Side-chain substitutions in a minibinder against a bacterial PTS EIIA domain

The target, a bacterial PTS EIIA type-2 domain-containing protein: MIKKSLVAKAISLDLPSDKNEAIKVAIKALTKNLSLEEDEVFEAVMAREKALSTAIGLGVAIPHAKIKSIKKFAYSIFCSEDPINFQAPDKTPVRIIVLLLSPENKMKEHVTLLAEISRRLKFSHVRQAILEAKTPKKVAEAFLQAK

The starting design, a 94-residue minibinder: MNKKIKKKLLEILKKIVKTYGGSDKILDSDELDEIVEEFLTQLNFQGLYLSPEVIEKIVDEVEEFIKQKGGKITIKELFEVVKKLVLKYVKEEQ

Predicted structure:
Amino acid sequence: MIKKSLVAKAISLDLPSDKNEAIKVAIKALTKNLSLEEDEVFEAVMAREKALSTAIGLGVAIPHAKIKSIKKFAYSIFCSEDPINFQAPDKTPVRIIVLLLSPENKMKEHVTLLAEISRRLKFSHVRQAILEAKTPKKVAEAFLQAK
Amino acid sequence: MNKKIKKKLLEILKKIVKTYGGSDKILDSDELDEIVEEFLTQLNFQGLYLSPEVIEKIVDEVEEFIKQKGGKITIKELFEVVKKLVLKYVKEEQ
Repeated sequence: MIKKSLVAKAISLDLPSDKNEAIKVAIKALTKNLSLEEDEVFEAVMAREKALSTAIGLGVAIPHAKIKSIKKFAYSIFCSEDPINFQAPDKTPVRIIVLLLSPENKMKEHVTLLAEISRRLKFSHVRQAILEAKTPKKVAEAFLQAK
Repeated sequence: MNKKIKKKLLEILKKIVKTYGGSDKILDSDELDEIVEEFLTQLNFQGLYLSPEVIEKIVDEVEEFIKQKGGKITIKELFEVVKKLVLKYVKEEQ
């Protein structure tokens, strides 16, 4: 389900506190080696976020969307040094973002992957290890060790 | 336990009804899939963890229910079957 090869991290010291700009930076990083239109991805993620919030509390958000043009799931974990306002239900500013792009017509896998990501990030030791990680490799290790 | 889960399900239903146009709206198969996905995703986000095995069982049984109804049901009908299955399988895992 969660694959080490799909975990990537970009630490952005310049992430704005603005939710929309933070999502744009995450999309650019995740799609760097994918043949995807960044504006199309951004519109899909923001439409999903507007419908029902993906901030799960405890400083975590999981913005996501189904993208017609991909056949494989793509996701990455991002840490922000500056807190981002996602208007989370517990009012905690977000510092950990997992951006997930899913193929259409893969509902079971989509829901299962979101649930697994959410479960791992509900553990405080996982979130703390991610926030203390200094490299993408260490972020990936922290996230994967929750299993 | 059941009362807390039912409360979460009702809160999620209210958001879905607002988003998708009312509890009596008849949904096509694409809309049904999106709404089932949203119910299960929002339950996990609100702290009701559903294991991959439970998610698969619920999805399979909901899709069979929709097929037996001719591929079109209302949001209300979908909610009742999802609620029943969530309560069933959460109990069995405890």

The site on the target included a helical stretch from M107 to K122, the strand residues H64 and K66, and a segment from R48 into the loop that carries I56. The binder faced it mainly with its second and third helices. All structures and binding changes were computed with a model, not measured in the laboratory.

The first step was Q42→R + N44→Q in the binder's second helix. Q42 had grazed the target's S53, and N44 had rested on its A115. Per the model, binding moved upward, and both substitutions were kept. R42 hydrogen-bonded to the target's backbone at S53 and A55 and lay against its I56, while Q44 stayed on A115. Arginine's reach and hydrogen-bond donors probably suited the exposed loop backbone, although the two substitutions were not separated here.

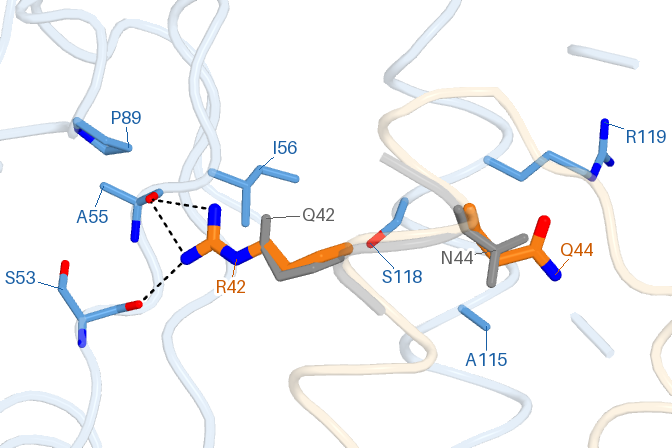
N44→Q and Q42→R near the target's S53, A55, I56 and A115, with the old binder overlaid on the new pose, old side chains gray, new ones orange and target residues blue. Here and below, any dashes link polar atoms that lie close in one sampled model; the text counts only contacts that most of the models share.

Next came F45→I + E56→S. F45, in the second helix, had filled a pocket formed by the target's I56, G57, L58, S118, L121 and K122, and E56, in the third, had touched the target's K108. The pair was predicted to reduce affinity. S56 still met K108, but I45 reached only I56, suggesting that a shorter, branched side chain left the pocket underfilled.

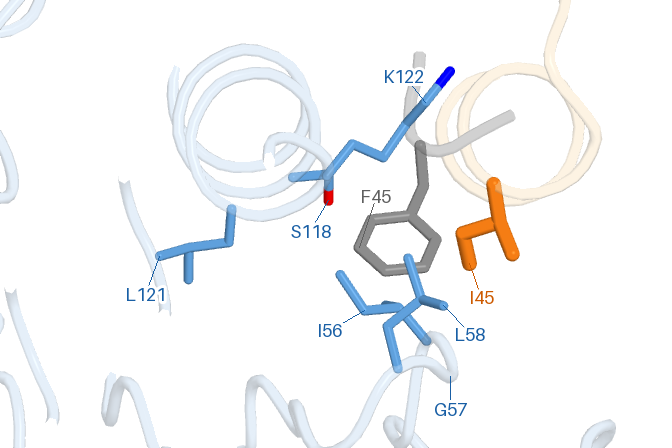
F45→I beside the target's I56, G57, L58, S118, L121 and K122.

V36→L + F45→I + E56→D changed the same two positions, along with V36, which had lain against the target's M107. In the model, this hindered binding. The binder settled differently, with L36 still on M107 and D56 forming a salt bridge to the target's K108. I45 again touched only the target's I56, a likely cost.

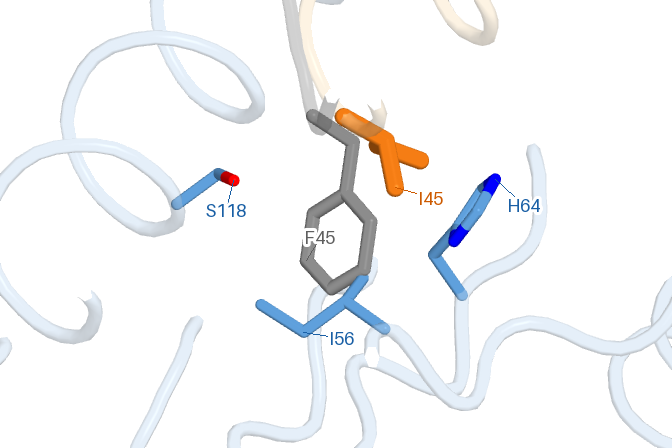
F45→I near the target's I56, H64 and S118, with the old binder overlaid on the new pose.

E56→M alone replaced the glutamate beside the target's K108. By the model's reckoning, this was a weaker binder than the best design so far. M56 still touched K108, so the contacts offered no explanation, though losing a negative charge near lysine may have mattered.

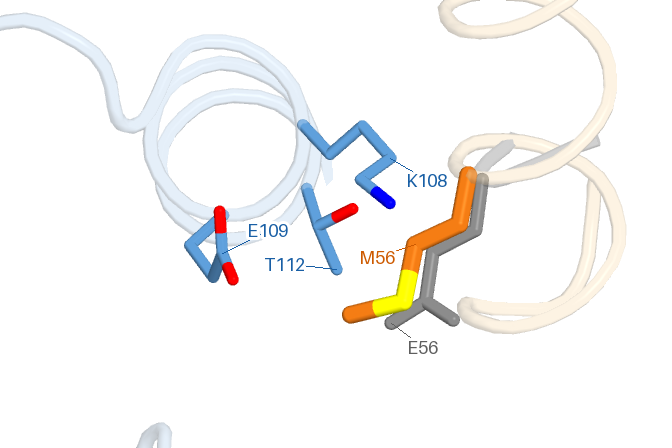
E56→M with the target's K108, E109 and T112.

Y49→D altered a binder loop residue that had leaned on the target's R119. The variant was predicted to be a better binder and became the best design so far. D49 formed a salt bridge with R119, which apparently favored an opposite charge over an aromatic ring.

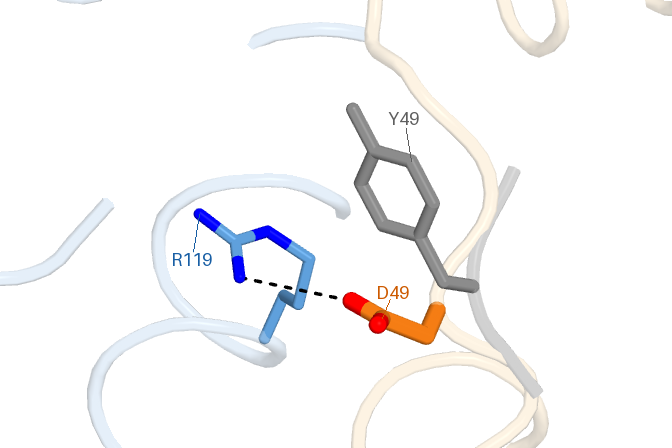
Y49→D beside the target's R119.

K67→E reversed a third-helix charge that had made no lasting contact with the target. The modelled binder held on about as tightly as before, and the substitution was not kept. E67 also stayed clear of the target, the probable reason it mattered little.

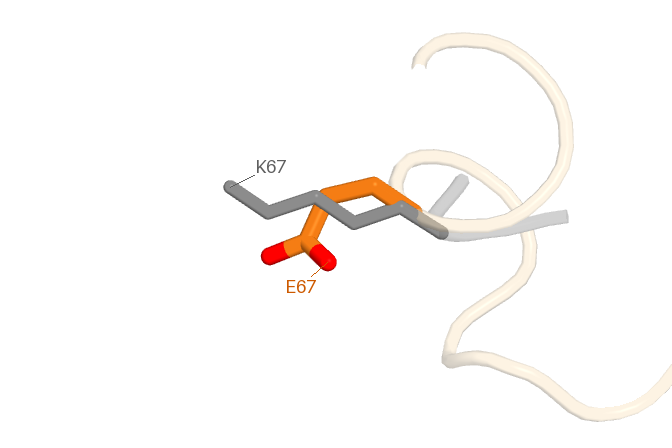
K67→E, with no target residue near enough to draw.

E38→K + L40→M + F45→Y all fell in the second helix. E38 had paired with the target's R48 and touched its L52, L40 had covered its V111, and F45 had occupied the pocket. Predicted binding dropped sharply. M40 kept V111, but K38 put a positive charge beside R48, and Y45 retained only the target's I56 and G57. Charge repulsion and a poorly accommodated hydroxyl were both plausible causes.

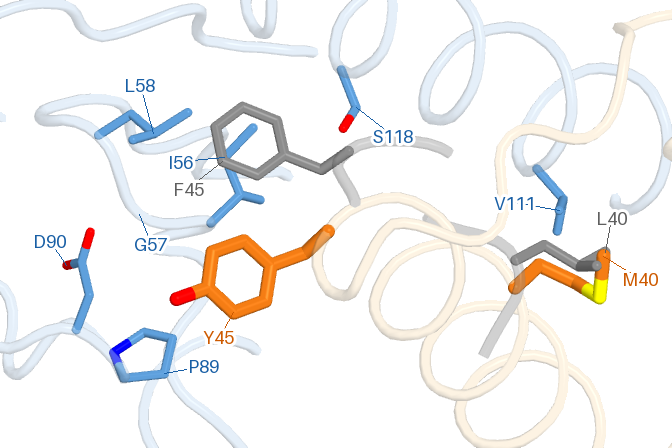
F45→Y and L40→M near the target's I56, G57, L58, V111 and S118.

E37→F replaced a second-helix glutamate that had formed a salt bridge with the target's R48, hydrogen-bonded to its H64 and H110, and touched its L114. Computed affinity was greatly reduced. F37 kept only L114, presumably because a nonpolar ring could not replace the carboxylate's polar bonds.

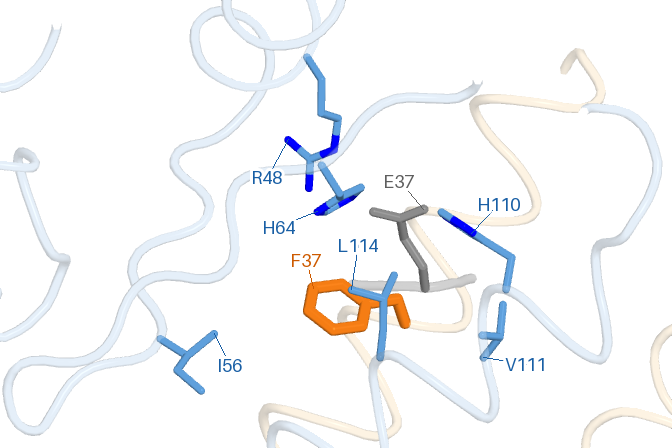
E37→F among the target's R48, H64, H110 and L114.

Q44→N restored the starting residue where glutamine had rested on the target's A115. The model indicated that this hindered binding. N44 gained a hydrogen bond to the A115 backbone, but the binder's D49 traded its salt bridge with the target's R119 for one with K122. The longer glutamine may have supported a better arrangement of the neighboring loop.

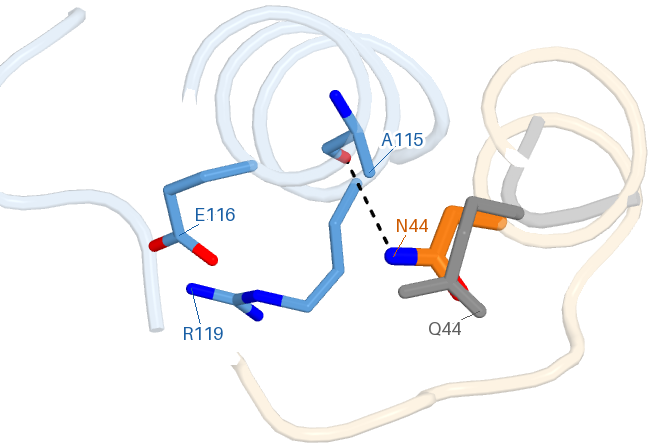
Q44→N beside the target's A115, E116 and R119.

L40→M + F45→T + G47→D changed the residue on the target's V111, the pocket residue, and a loop glycine that had brushed the target's K122. The model rated this variant far weaker than the best design so far. M40 held V111, T45 only skimmed K122, and D47 found no stable partner. The vacated pocket was a likely cause, though losing glycine may also have strained the loop.

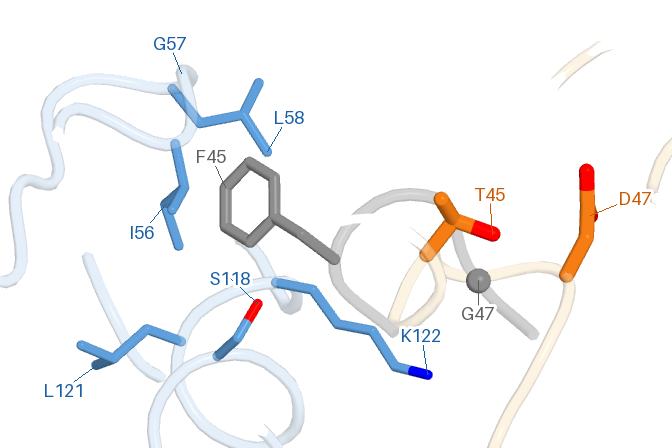
F45→T and G47→D near the target's I56, L58, S118, L121 and K122.

T19→P + G47→H replaced a first-helix threonine lying on the target's L52 and the glycine near its K122. The predicted result was a much worse binder. Both new residues kept those contacts, which left the loss unexplained. Proline may have disturbed the helix, or the loop may have needed glycine's flexibility.

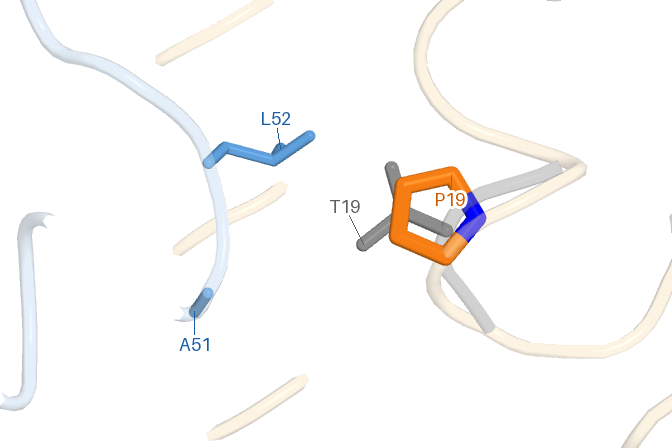
T19→P beside the target's A51 and L52.

E37→M + L40→F + E56→D involved the glutamate bonded to the target's R48, H64 and H110, the leucine on its V111, and the glutamate touching its K108 and T112. The binder was expected to hold on more loosely. F40 stayed on V111 and D56 paired with K108. M37 touched the target's M107, H110, V111 and L114 but lost the polar bonds, which nonpolar contact probably could not replace.

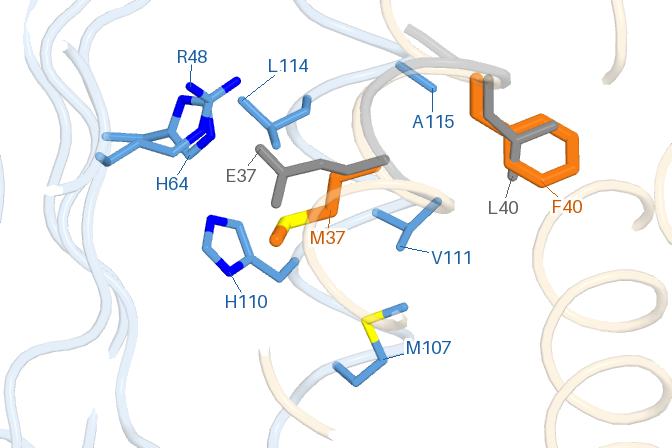
E37→M and L40→F near the target's R48, H64, H110, V111 and L114.

Q44→W put a bulky ring in place of the glutamine on the target's A115. Per the model, binding fell steeply. W44 reached the target's V111 as well, but the binder's R42 came off the target's I56 and F45 came off its L121. The ring seemed to unsettle neighboring contacts.

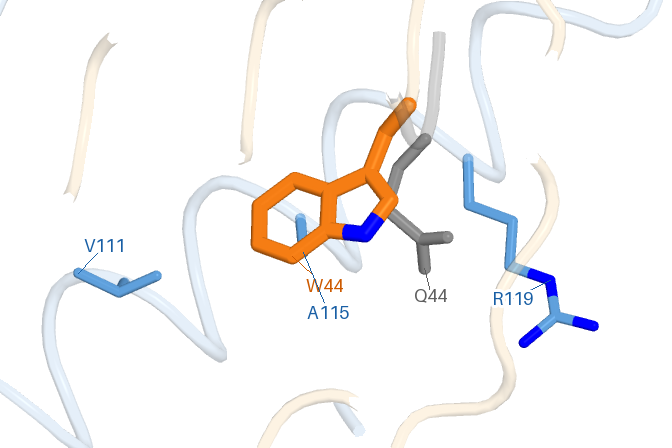
Q44→W with the target's V111, A115 and R119.

In L13→N + E63→Q + I75→V, only the third-helix E63 had touched the target, at M107. L13 and I75 lay away from the interface, in the first and fourth helices. The combination enhanced predicted affinity, and all three were carried forward. Q63 made only slight contact with M107 and the others made none, so the contacts did not explain the gain or single out a cause.

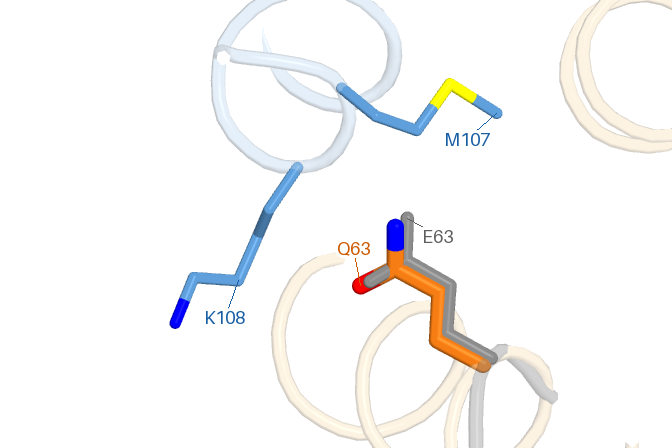
E63→Q near the target's M107 and K108.

E34→Q + E38→S + I55→V replaced two glutamates beside the target's R48 and a third-helix isoleucine on its T112 and A115. The set was binding-neutral in the model and was not kept. Q34 still touched R48, S38 hydrogen-bonded to it, and V55 retained both partners. The salt bridge from E38 thus appeared dispensable in this combination.

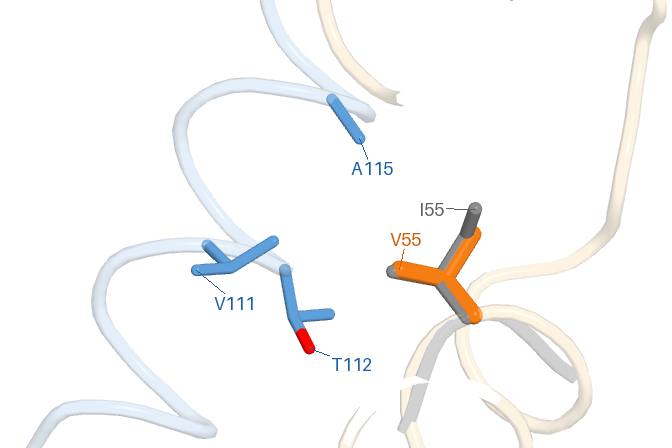
I55→V with the target's V111, T112 and A115.

E37→F + F45→L + I55→A changed the glutamate bonded to the target's R48 and histidines, the pocket residue, and the isoleucine on its T112 and A115. By the model's reckoning, the variant was far weaker. The binder shifted position, with F37 touching only the target's H110, L45 only its I56, and A55 scarcely reaching its V111. E37→F had been costly alone, and the smaller side chains may have added to the loss.

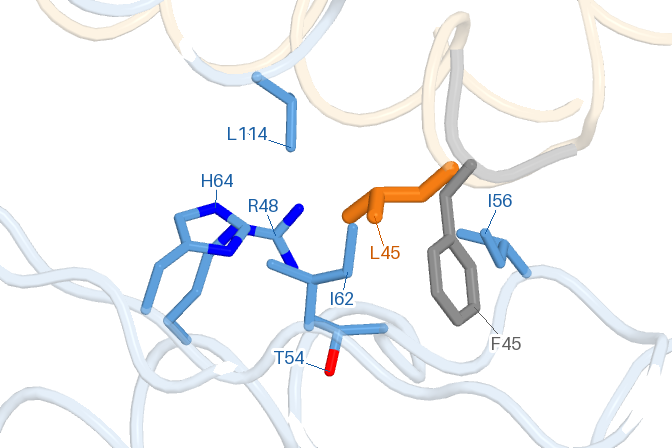
F45→L near the target's I56, I62, H64 and L114, with the old binder overlaid on the new pose.

E34→Q alone removed a second-helix charge lying against the target's R48. The variant was predicted to bind as well as the best design so far, which stayed unchanged. Q34 kept the contact, suggesting that this position did not need a charge.

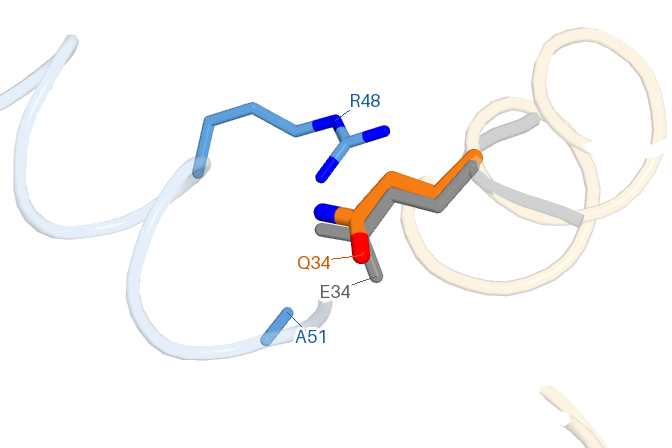
E34→Q beside the target's R48 and A51.

L10→F + E56→M + T74→S changed the glutamate on the target's K108 and T112 and two residues outside the interface. The modelled binder held on about as tightly as before, and the set was not kept. M56 retained both contacts, while F10 and S74 made none. E56→M had been unfavorable alone, so its effect seemed to depend on the surrounding sequence.

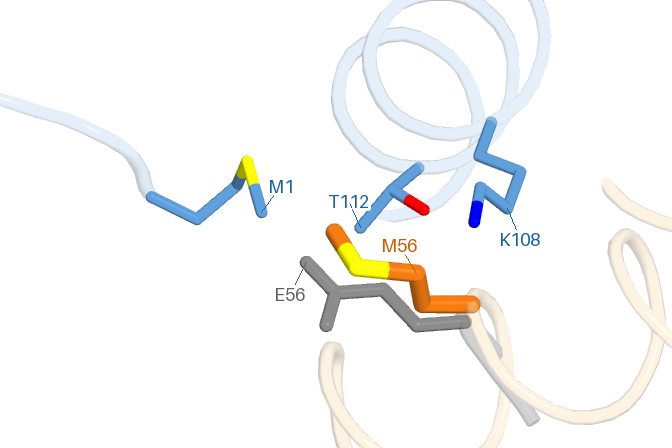
E56→M with the target's M1, K108 and T112.

The best design overall carried L13→N + Q42→R + N44→Q + Y49→D + E63→Q + I75→V. It had a confidently modelled interface and was predicted to bind far better than the start.

Its sequence: MNKKIKKKLLEINKKIVKTYGGSDKILDSDELDEIVEEFLTRLQFQGLDLSPEVIEKIVDEVQEFIKQKGGKITVKELFEVVKKLVLKYVKEEQ

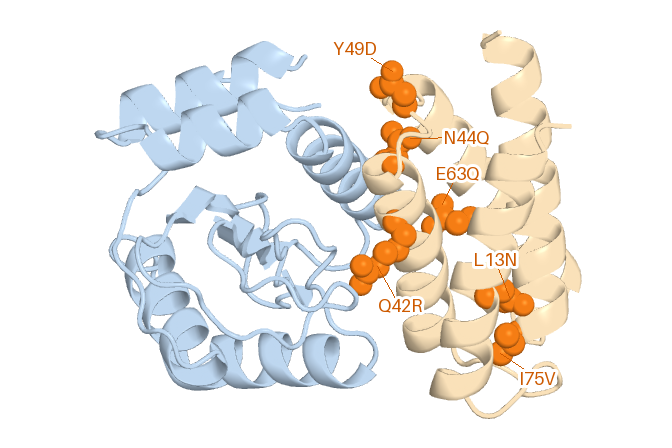
The whole final complex, with the target pale blue, the binder pale orange and side chains that differ from the start as orange spheres.

The predictions favored a binder with E37 bonded to the target's R48, H64 and H110, and F45 filling the pocket between the target's I56 and L121. Every variant that replaced either did worse, although F45 was never changed alone. Around these, they favored arginine at binder position 42 for the target's loop backbone, glutamine at 44 over its A115, and aspartate at 49 opposite its R119. The binder's nonpolar V36, L40, I55 and V59 covered the target's helix from M107 to A115, and D60 paired with the target's K108.

Binder positions 34 and 67 tolerated the changes tried. The predictions argued against nonpolar residues at 37 and against shortening or greatly enlarging residue 44. Less certainly, because these came only in combinations, they disfavored lysine at 38, proline at 19 and any replacement of G47.